The target is KhpA, an RNA-binding protein from Bacillales; the sequence shown may be one domain of it. The binder is an antibody Fv, with residues numbered sequentially along each chain as shown.

Target sequence: MKQLIETIVKPLVDFPDDVLVDVIEEDHRVTYKLSVNKIDMGKVIGKQGRVAKAIRTVVYAAGSSQQKKIFLEISE

Starting binder sequence, heavy chain then light chain: VH: EVQLVQSGGGLVKPGGSLRLSCAASGILSKYDGNSWVRQAPGKGLEWVSVIDFRGSTDYADSVKGRFTISRDNSKNTLYLQMNSLRAEDTAVYYCARLVLYGLEYYGMEYWGQGTLVTVSS VL: DIQMTQSPSSLSASVGDRVTITCRASQSIRKDLNWYQQKPGKAPKLLIYAADNLQSGVPSRFSGSGSETEFTLTISSLHPDDFATYYCQQDWDTDAYTFGQGTKVEIK

Structures and binding effects alike are computed from models, and none has been tested by experiment.

The first trial makes three changes: Y to R at heavy-chain position 101, L to Y at heavy-chain position 103, and Y to R at light-chain position 97. Heavy-chain Y101 only grazes target F71, and light-chain Y97 only grazes Q48. Heavy-chain L103 is buried against A52, I55, L72 and I74 of the target and shares a backbone hydrogen bond with L72. As for the three changes together, the binder is predicted to end up binding worse, so the parent sequence stays as it is. Y103 now reaches only L72 and E73, while R101 finds no lasting partner. The likeliest loss is the greasy contact of L103, though the trial cannot separate the three.

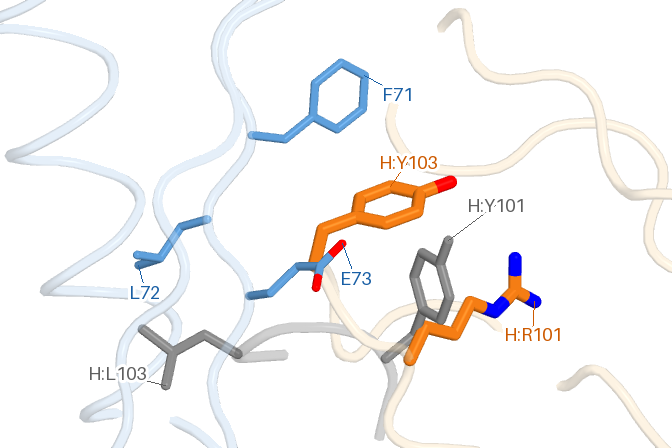
Heavy-chain Y101R and L103Y near target F71, L72 and E73, with the old binder laid onto the new pose; old side chains are gray, new ones orange and target residues blue. In every panel, a dashed line is a polar contact in that particular model; only those that persist from model to model count as bonds in the text.

The next trial is a single change, D to E at light-chain position 52. In the parent sequence, D52 has no steady contact with the target. The predicted effect of this change on binding to the target: none to speak of. The parent sequence is kept. E52 has the same charge on a slightly longer side chain and also touches nothing steadily, which fits the flat result.

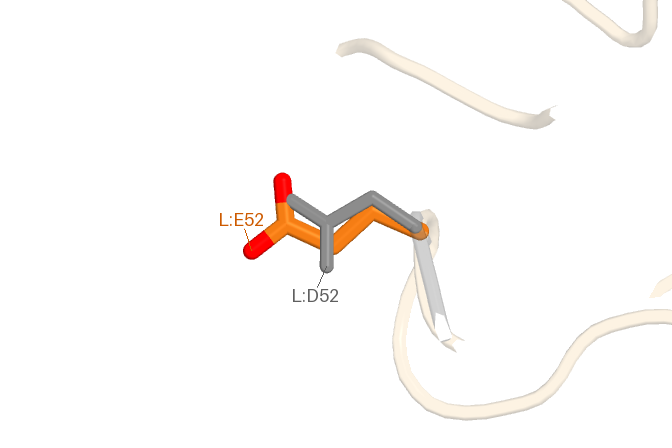
Light-chain D52E, with no target residue close enough to be drawn.

Two changes come next: F to Q at heavy-chain position 53 and Y to H at light-chain position 97. Heavy-chain F53 lies against G42 and I45 of the target; light-chain Y97 makes slight contact with Q48. Computed for the pair: much weaker binding to the target. Neither change is carried forward. The model does not place either new side chain reliably, so their contacts cannot be read. Polar Q is probably a poor substitute for F beside I45, but H97 may share the blame.

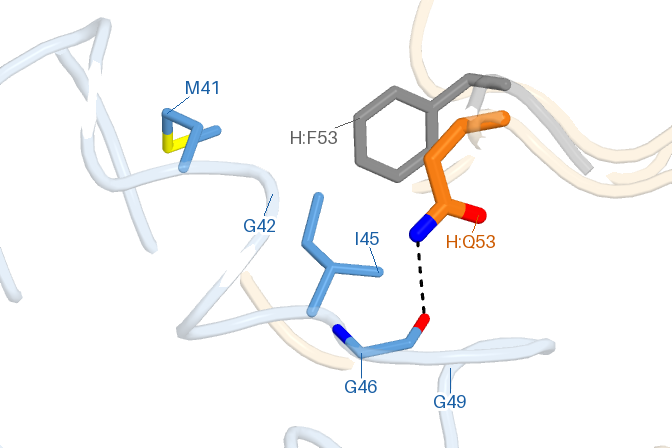
Heavy-chain F53Q, with target M41, G42, I45, G46 and G49.

This trial pairs T to Y at heavy-chain position 57 with Y to L at light-chain position 97. T57 brushes K47 and Q48 of the target, and Y97 brushes Q48. As for this pair, the binder is expected to end up binding worse, and the parent sequence is unchanged. Y57 still only skims Q48, L97 holds nothing steadily, and heavy-chain D58 loses its salt bridge with target R50. The bulk of Y57 may disturb its neighbor D58, although the two changes cannot be told apart.

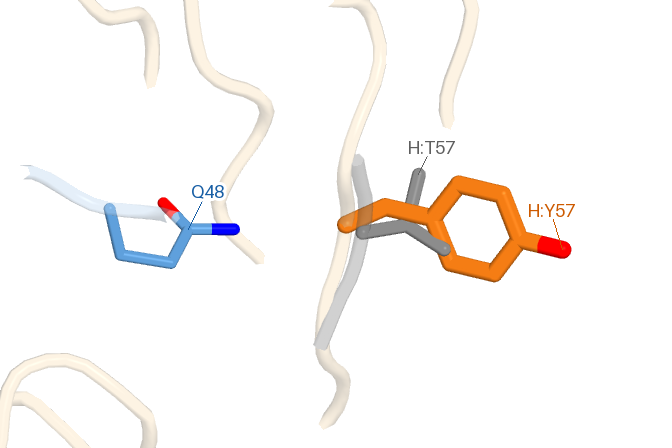
Heavy-chain T57Y beside target Q48.

Three heavy-chain changes are made together: R to M at position 54, D to V at position 58, and Y to F at position 105. R54 packs against target G42 and G46. D58 forms salt bridges with K47 and R50 and a hydrogen bond with Q48. Y105 rests on G49. The predicted effect of the trio on binding to the target: favorable. All three enter the parent sequence. M54 covers G42, G46 and K47, V58 packs on Q48, and F105 has no steady contact. Heavy-chain E104 loses its contacts with R56, including a salt bridge, while light-chain D52 gains one with K69 and light-chain Y97 gains a hydrogen bond to Q48. One plausible gain is that uncharged M54 suits the ground beside K47 better than a positive R does, but the trio's shares are unknown.

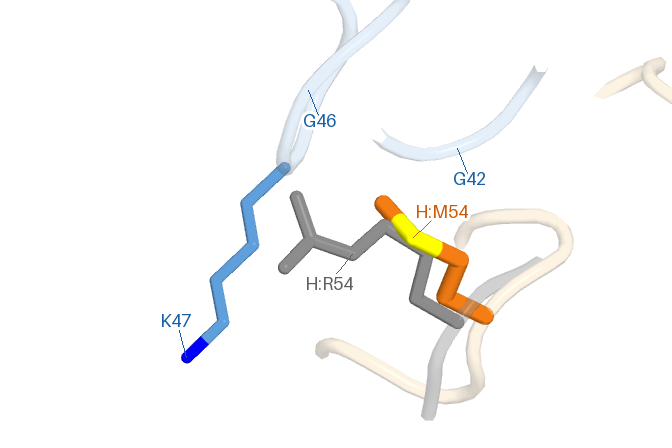
Heavy-chain R54M, with target G42, G46 and K47.

Here M becomes Y at heavy-chain position 54. M54 packs on target G42, G46 and K47. Computed for this change: weaker binding to the target. M54 therefore remains. Y54 keeps all three packing contacts and adds a side-chain hydrogen bond to the backbone of G42, while heavy-chain F105 gains contact with G49. The only listed loss is light-chain T94 packing on R50. These contacts do not explain the result; an added hydrogen bond is no guarantee of a better prediction.

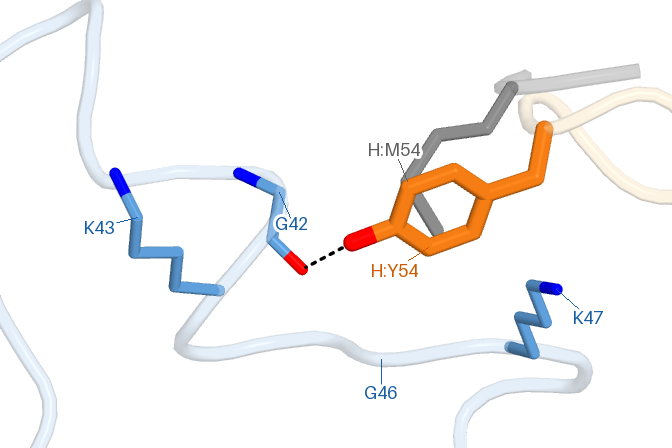
Heavy-chain M54Y, with target G42, K43, G46 and K47.

The change now is G to T at heavy-chain position 102, where G102 lightly touches target R56, L72, E73 and I74. As for this change, the binder is predicted to end up binding better, and T102 joins the parent sequence. Yet T102 makes only slight contact with E73 and I74, and light-chain T94 no longer packs on R50. Nothing in the contacts accounts for the gain.

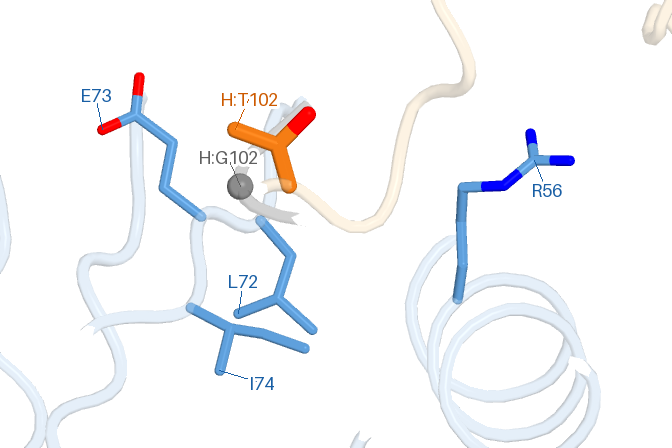
Heavy-chain G102T, with target R56, L72, E73 and I74.

Two heavy-chain changes follow: M to R at position 54 and V to D at position 58. M54 packs on target G42, G46 and K47, and V58 packs on Q48. The predicted effect of the pair on binding to the target: strongly unfavorable. M54 and V58 stay. R54 keeps only G46, and D58 regains a hydrogen bond to Q48 but neither of the salt bridges it had in the starting sequence. Light-chain Y97 also loses its hydrogen bond to Q48. A positive R near K47 is a likely handicap, though D58 may contribute.

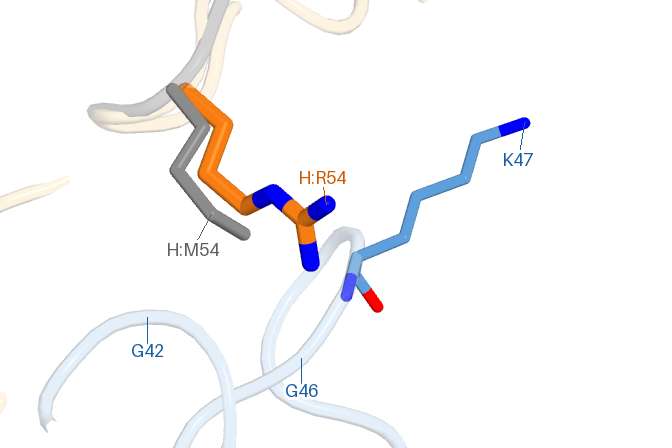
Heavy-chain M54R, with target G42, G46 and K47.

This trial combines Y to Q at heavy-chain position 31 with D to S and W to L at light-chain positions 52 and 92. Y31 packs on target M41, I45 and E76 and hydrogen-bonds to E76; D52 has a salt bridge with K69; W92 packs on K53. Computed for the three together: much weaker binding to the target. The parent sequence holds. Q31 keeps only I45, S52 has a hydrogen bond to K69 in place of the salt bridge, and L92 hardly meets K53. Lost aromatic surface is a reasonable suspect, but no single change can be charged with the result.

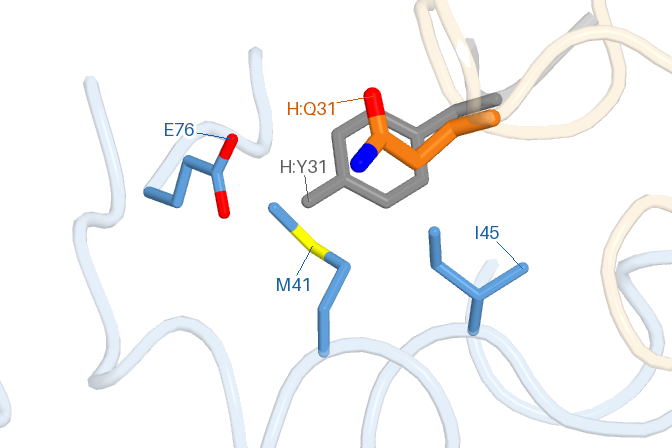
Heavy-chain Y31Q, with target M41, I45 and E76.

At light-chain position 94, T becomes I. T94 hydrogen-bonds to target R50. As for this change, the binder is modeled to end up binding worse, so T94 is retained. I94 packs on Q48 and R50 but cannot make a side-chain hydrogen bond, and neighboring light-chain D95 loses its salt bridge with R50. The extra greasy contact probably does not repay those polar losses.

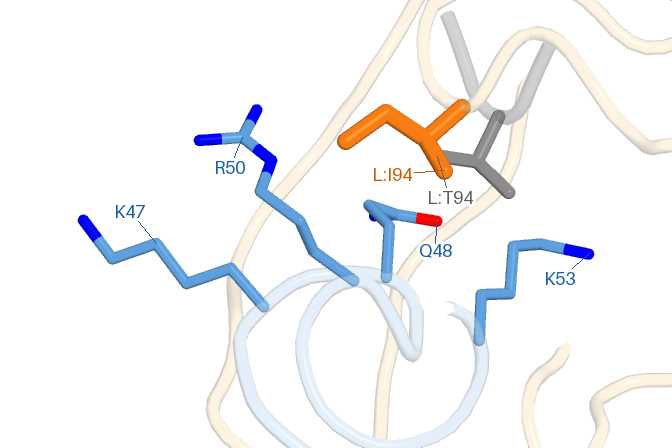
Light-chain T94I, with target K47, Q48, R50 and K53.

Three changes are tested: F to Y at heavy-chain position 53, G to A at heavy-chain position 107, and N to F at light-chain position 53. F53 packs on target G42 and I45, G107 touches nothing steadily, and N53 hydrogen-bonds to K69. The predicted effect of the trio on binding to the target: strongly unfavorable. None is kept. Y53 bonds to the backbone of G42 and still packs on I45; light-chain F53 trades K69 for F71; A107 remains without contact. Heavy-chain M54 also loses G42. The added hydroxyl of Y53 may fit poorly beside I45, but the mixture leaves this open.

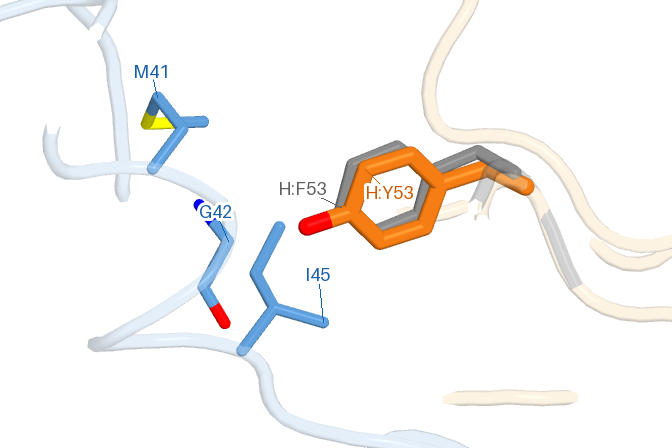
Heavy-chain F53Y, with target M41, G42 and I45.

A lone change turns D into T at light-chain position 32, where D32 forms a salt bridge with target K53. Computed for this change: much weaker binding to the target. D32 is kept. T32 has no steady contact. Light-chain W92 gains a backbone hydrogen bond to K53, but light-chain N53 loses its hydrogen bond to K69. Losing the negative charge opposite K53 is the simplest explanation.

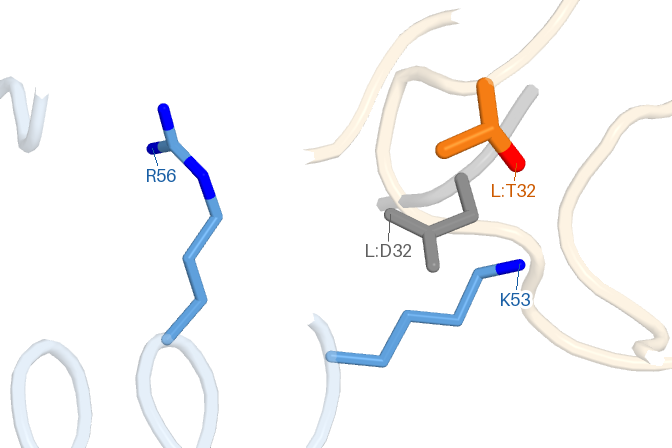
Light-chain D32T, with target K53 and R56.

Three heavy-chain changes arrive together: M to G at position 54, T to G at position 102, and F to P at position 105. M54 packs on target G42, G46 and K47, T102 brushes E73 and I74, and F105 has no steady contact. As for the trio, the binder is expected to end up binding worse, and the parent sequence stands. G54 and P105 hold nothing steadily, while G102 gains a backbone hydrogen bond to R56. With no side chain, G54 gives up its packing, a probable but unproven cause.

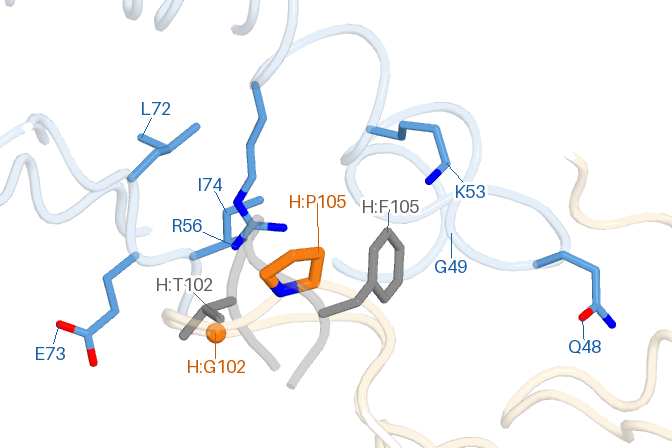
Heavy-chain T102G and F105P, with target Q48, G49, K53, R56, L72, E73 and I74.

The changes are Y to K at heavy-chain position 101 and D to R at light-chain position 52. Y101 lightly touches target I74, and D52 has a salt bridge with K69. The predicted effect of the pair on binding to the target: unfavorable. Neither is adopted. K101 has no steady contact, and R52 sits near K69 with the same positive charge. Light-chain N53 also loses its hydrogen bond to K69. Repulsion between R52 and K69 is the likely problem, with K101's share unresolved.

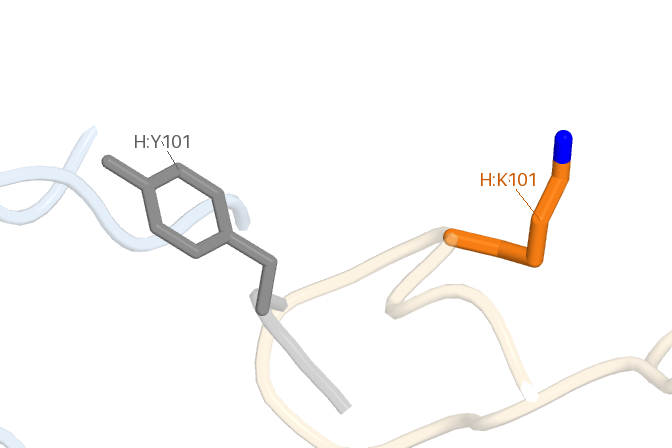
Heavy-chain Y101K, with the old binder laid onto the new pose and no target residue close enough to be drawn.

This trial changes K to N and Y to W at heavy-chain positions 30 and 31, and T to Q at light-chain position 94. K30 has a salt bridge with target E76; Y31 packs on M41, I45 and E76 and hydrogen-bonds to E76; T94 hydrogen-bonds to R50. Computed for the three together: much weaker binding to the target. The parent sequence persists. N30 has no steady contact. W31 keeps its hydrogen bond but swaps I45 for K38, and Q94 packs on Q48, R50 and K53 without the hydrogen bond. The missing charge pair with E76 may matter, but the causes remain entangled.

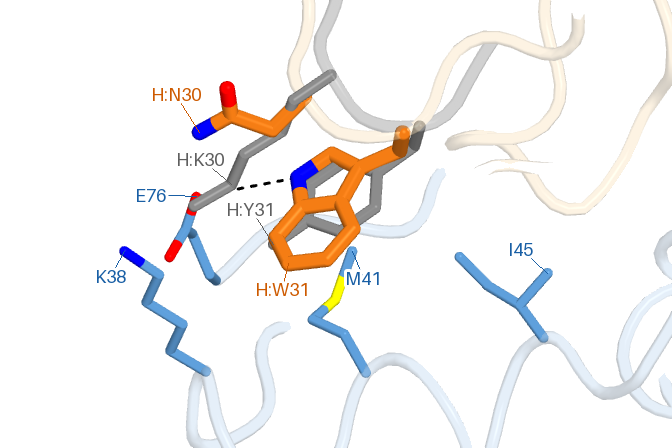
Heavy-chain K30N and Y31W, with target K38, M41, I45 and E76.

Now F becomes M at heavy-chain position 53. F53 packs on target G42 and I45. As for this change, the binder is predicted to end up binding worse, leaving F53 in place. M53 still packs on I45 but loses G42. Both side chains are greasy, so the flat aromatic ring of F probably matters here.

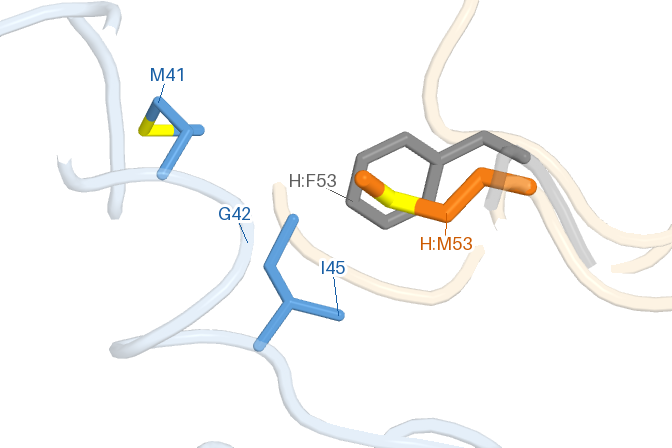
Heavy-chain F53M, with target M41, G42 and I45.

At light-chain position 92, W becomes D. W92 packs on target K53. The predicted effect of this change on binding to the target: unfavorable. W92 remains. D92 has a charge opposite to that of K53, yet only grazes it, with no salt bridge. Light-chain R30 gains a hydrogen bond to T57, evidently without compensating. The likely loss is W92's broad surface over K53.

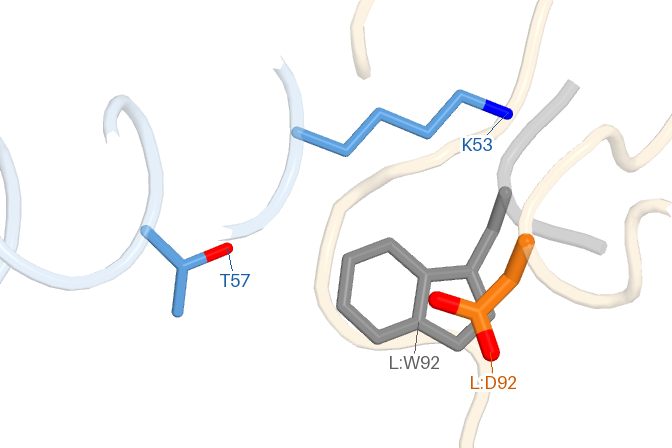
Light-chain W92D, with target K53 and T57.

Two heavy-chain changes are paired: T to G at position 102 and E to G at position 104. T102 brushes target E73 and I74, and E104 packs on F71. Computed for the pair: tighter binding to the target. Both enter the parent sequence. G102 has only light contacts, but G104 makes backbone hydrogen bonds to K53 and R56, and heavy-chain F105 now packs on R56 and F71. Light-chain N53 loses its hydrogen bond to K69. Removing the bulk of E104 may let the loop sit closer, though the pair is not separated.

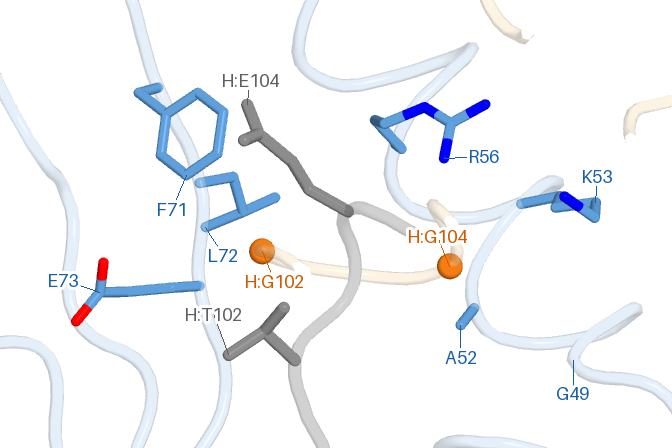
Heavy-chain T102G and E104G, with target G49, A52, K53, R56, F71, L72 and E73 and the old binder laid onto the new pose.

The last parent sequence is the overall best, predicted to bind far better than the start. It differs from it at four heavy-chain positions: M54, V58, G104 and F105. Position 102 is back to its original G.

Final binder sequence, heavy chain then light chain: VH: EVQLVQSGGGLVKPGGSLRLSCAASGILSKYDGNSWVRQAPGKGLEWVSVIDFMGSTVYADSVKGRFTISRDNSKNTLYLQMNSLRAEDTAVYYCARLVLYGLGFYGMEYWGQGTLVTVSS VL: DIQMTQSPSSLSASVGDRVTITCRASQSIRKDLNWYQQKPGKAPKLLIYAADNLQSGVPSRFSGSGSETEFTLTISSLHPDDFATYYCQQDWDTDAYTFGQGTKVEIK

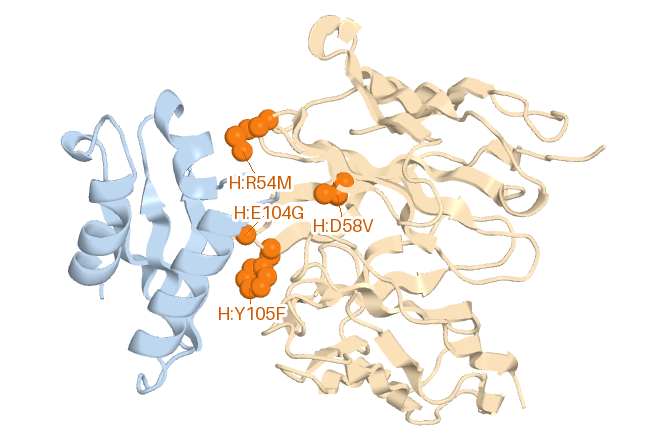
The whole final complex, with the target pale blue, the binder pale orange and the side chains that differ from the start as orange spheres.

What this target wants, as far as the predictions show, is a greasy heavy chain and an acidic, partly aromatic light chain. At heavy-chain position 53, the predictions favor F against G42 and I45: M alone does worse, and Q and Y fare badly in mixed trials. Position 54 favors M, uncharged and flexible; Y alone is worse, and R and G lose in combinations. Heavy-chain L103 fills the greasy patch of A52, I55, L72 and I74, while Y31 and K30 serve M41, I45 and E76; their replacements were tested only in groups.

On the light chain, D32 is the clearest need, set against basic K53 and R56. W92 should stay broad and aromatic over K53, and T94 should keep its small polar side chain near R50. D52 pairs with K69 in the final model, so positive charge there is best avoided. D91 and D95 also face basic residues, but neither was varied.

Some lessons stay tentative. V58, G104 and F105 came in with other changes, and position 102 gained with T alone, then with G beside G104, so its best residue depends on its surroundings. Nor does every charge pair pay: the trio that removed D58's salt bridges was still predicted to improve binding. The predictions favor keeping the greasy contacts and the light-chain acids, and avoiding added positive charge near K47 and K69.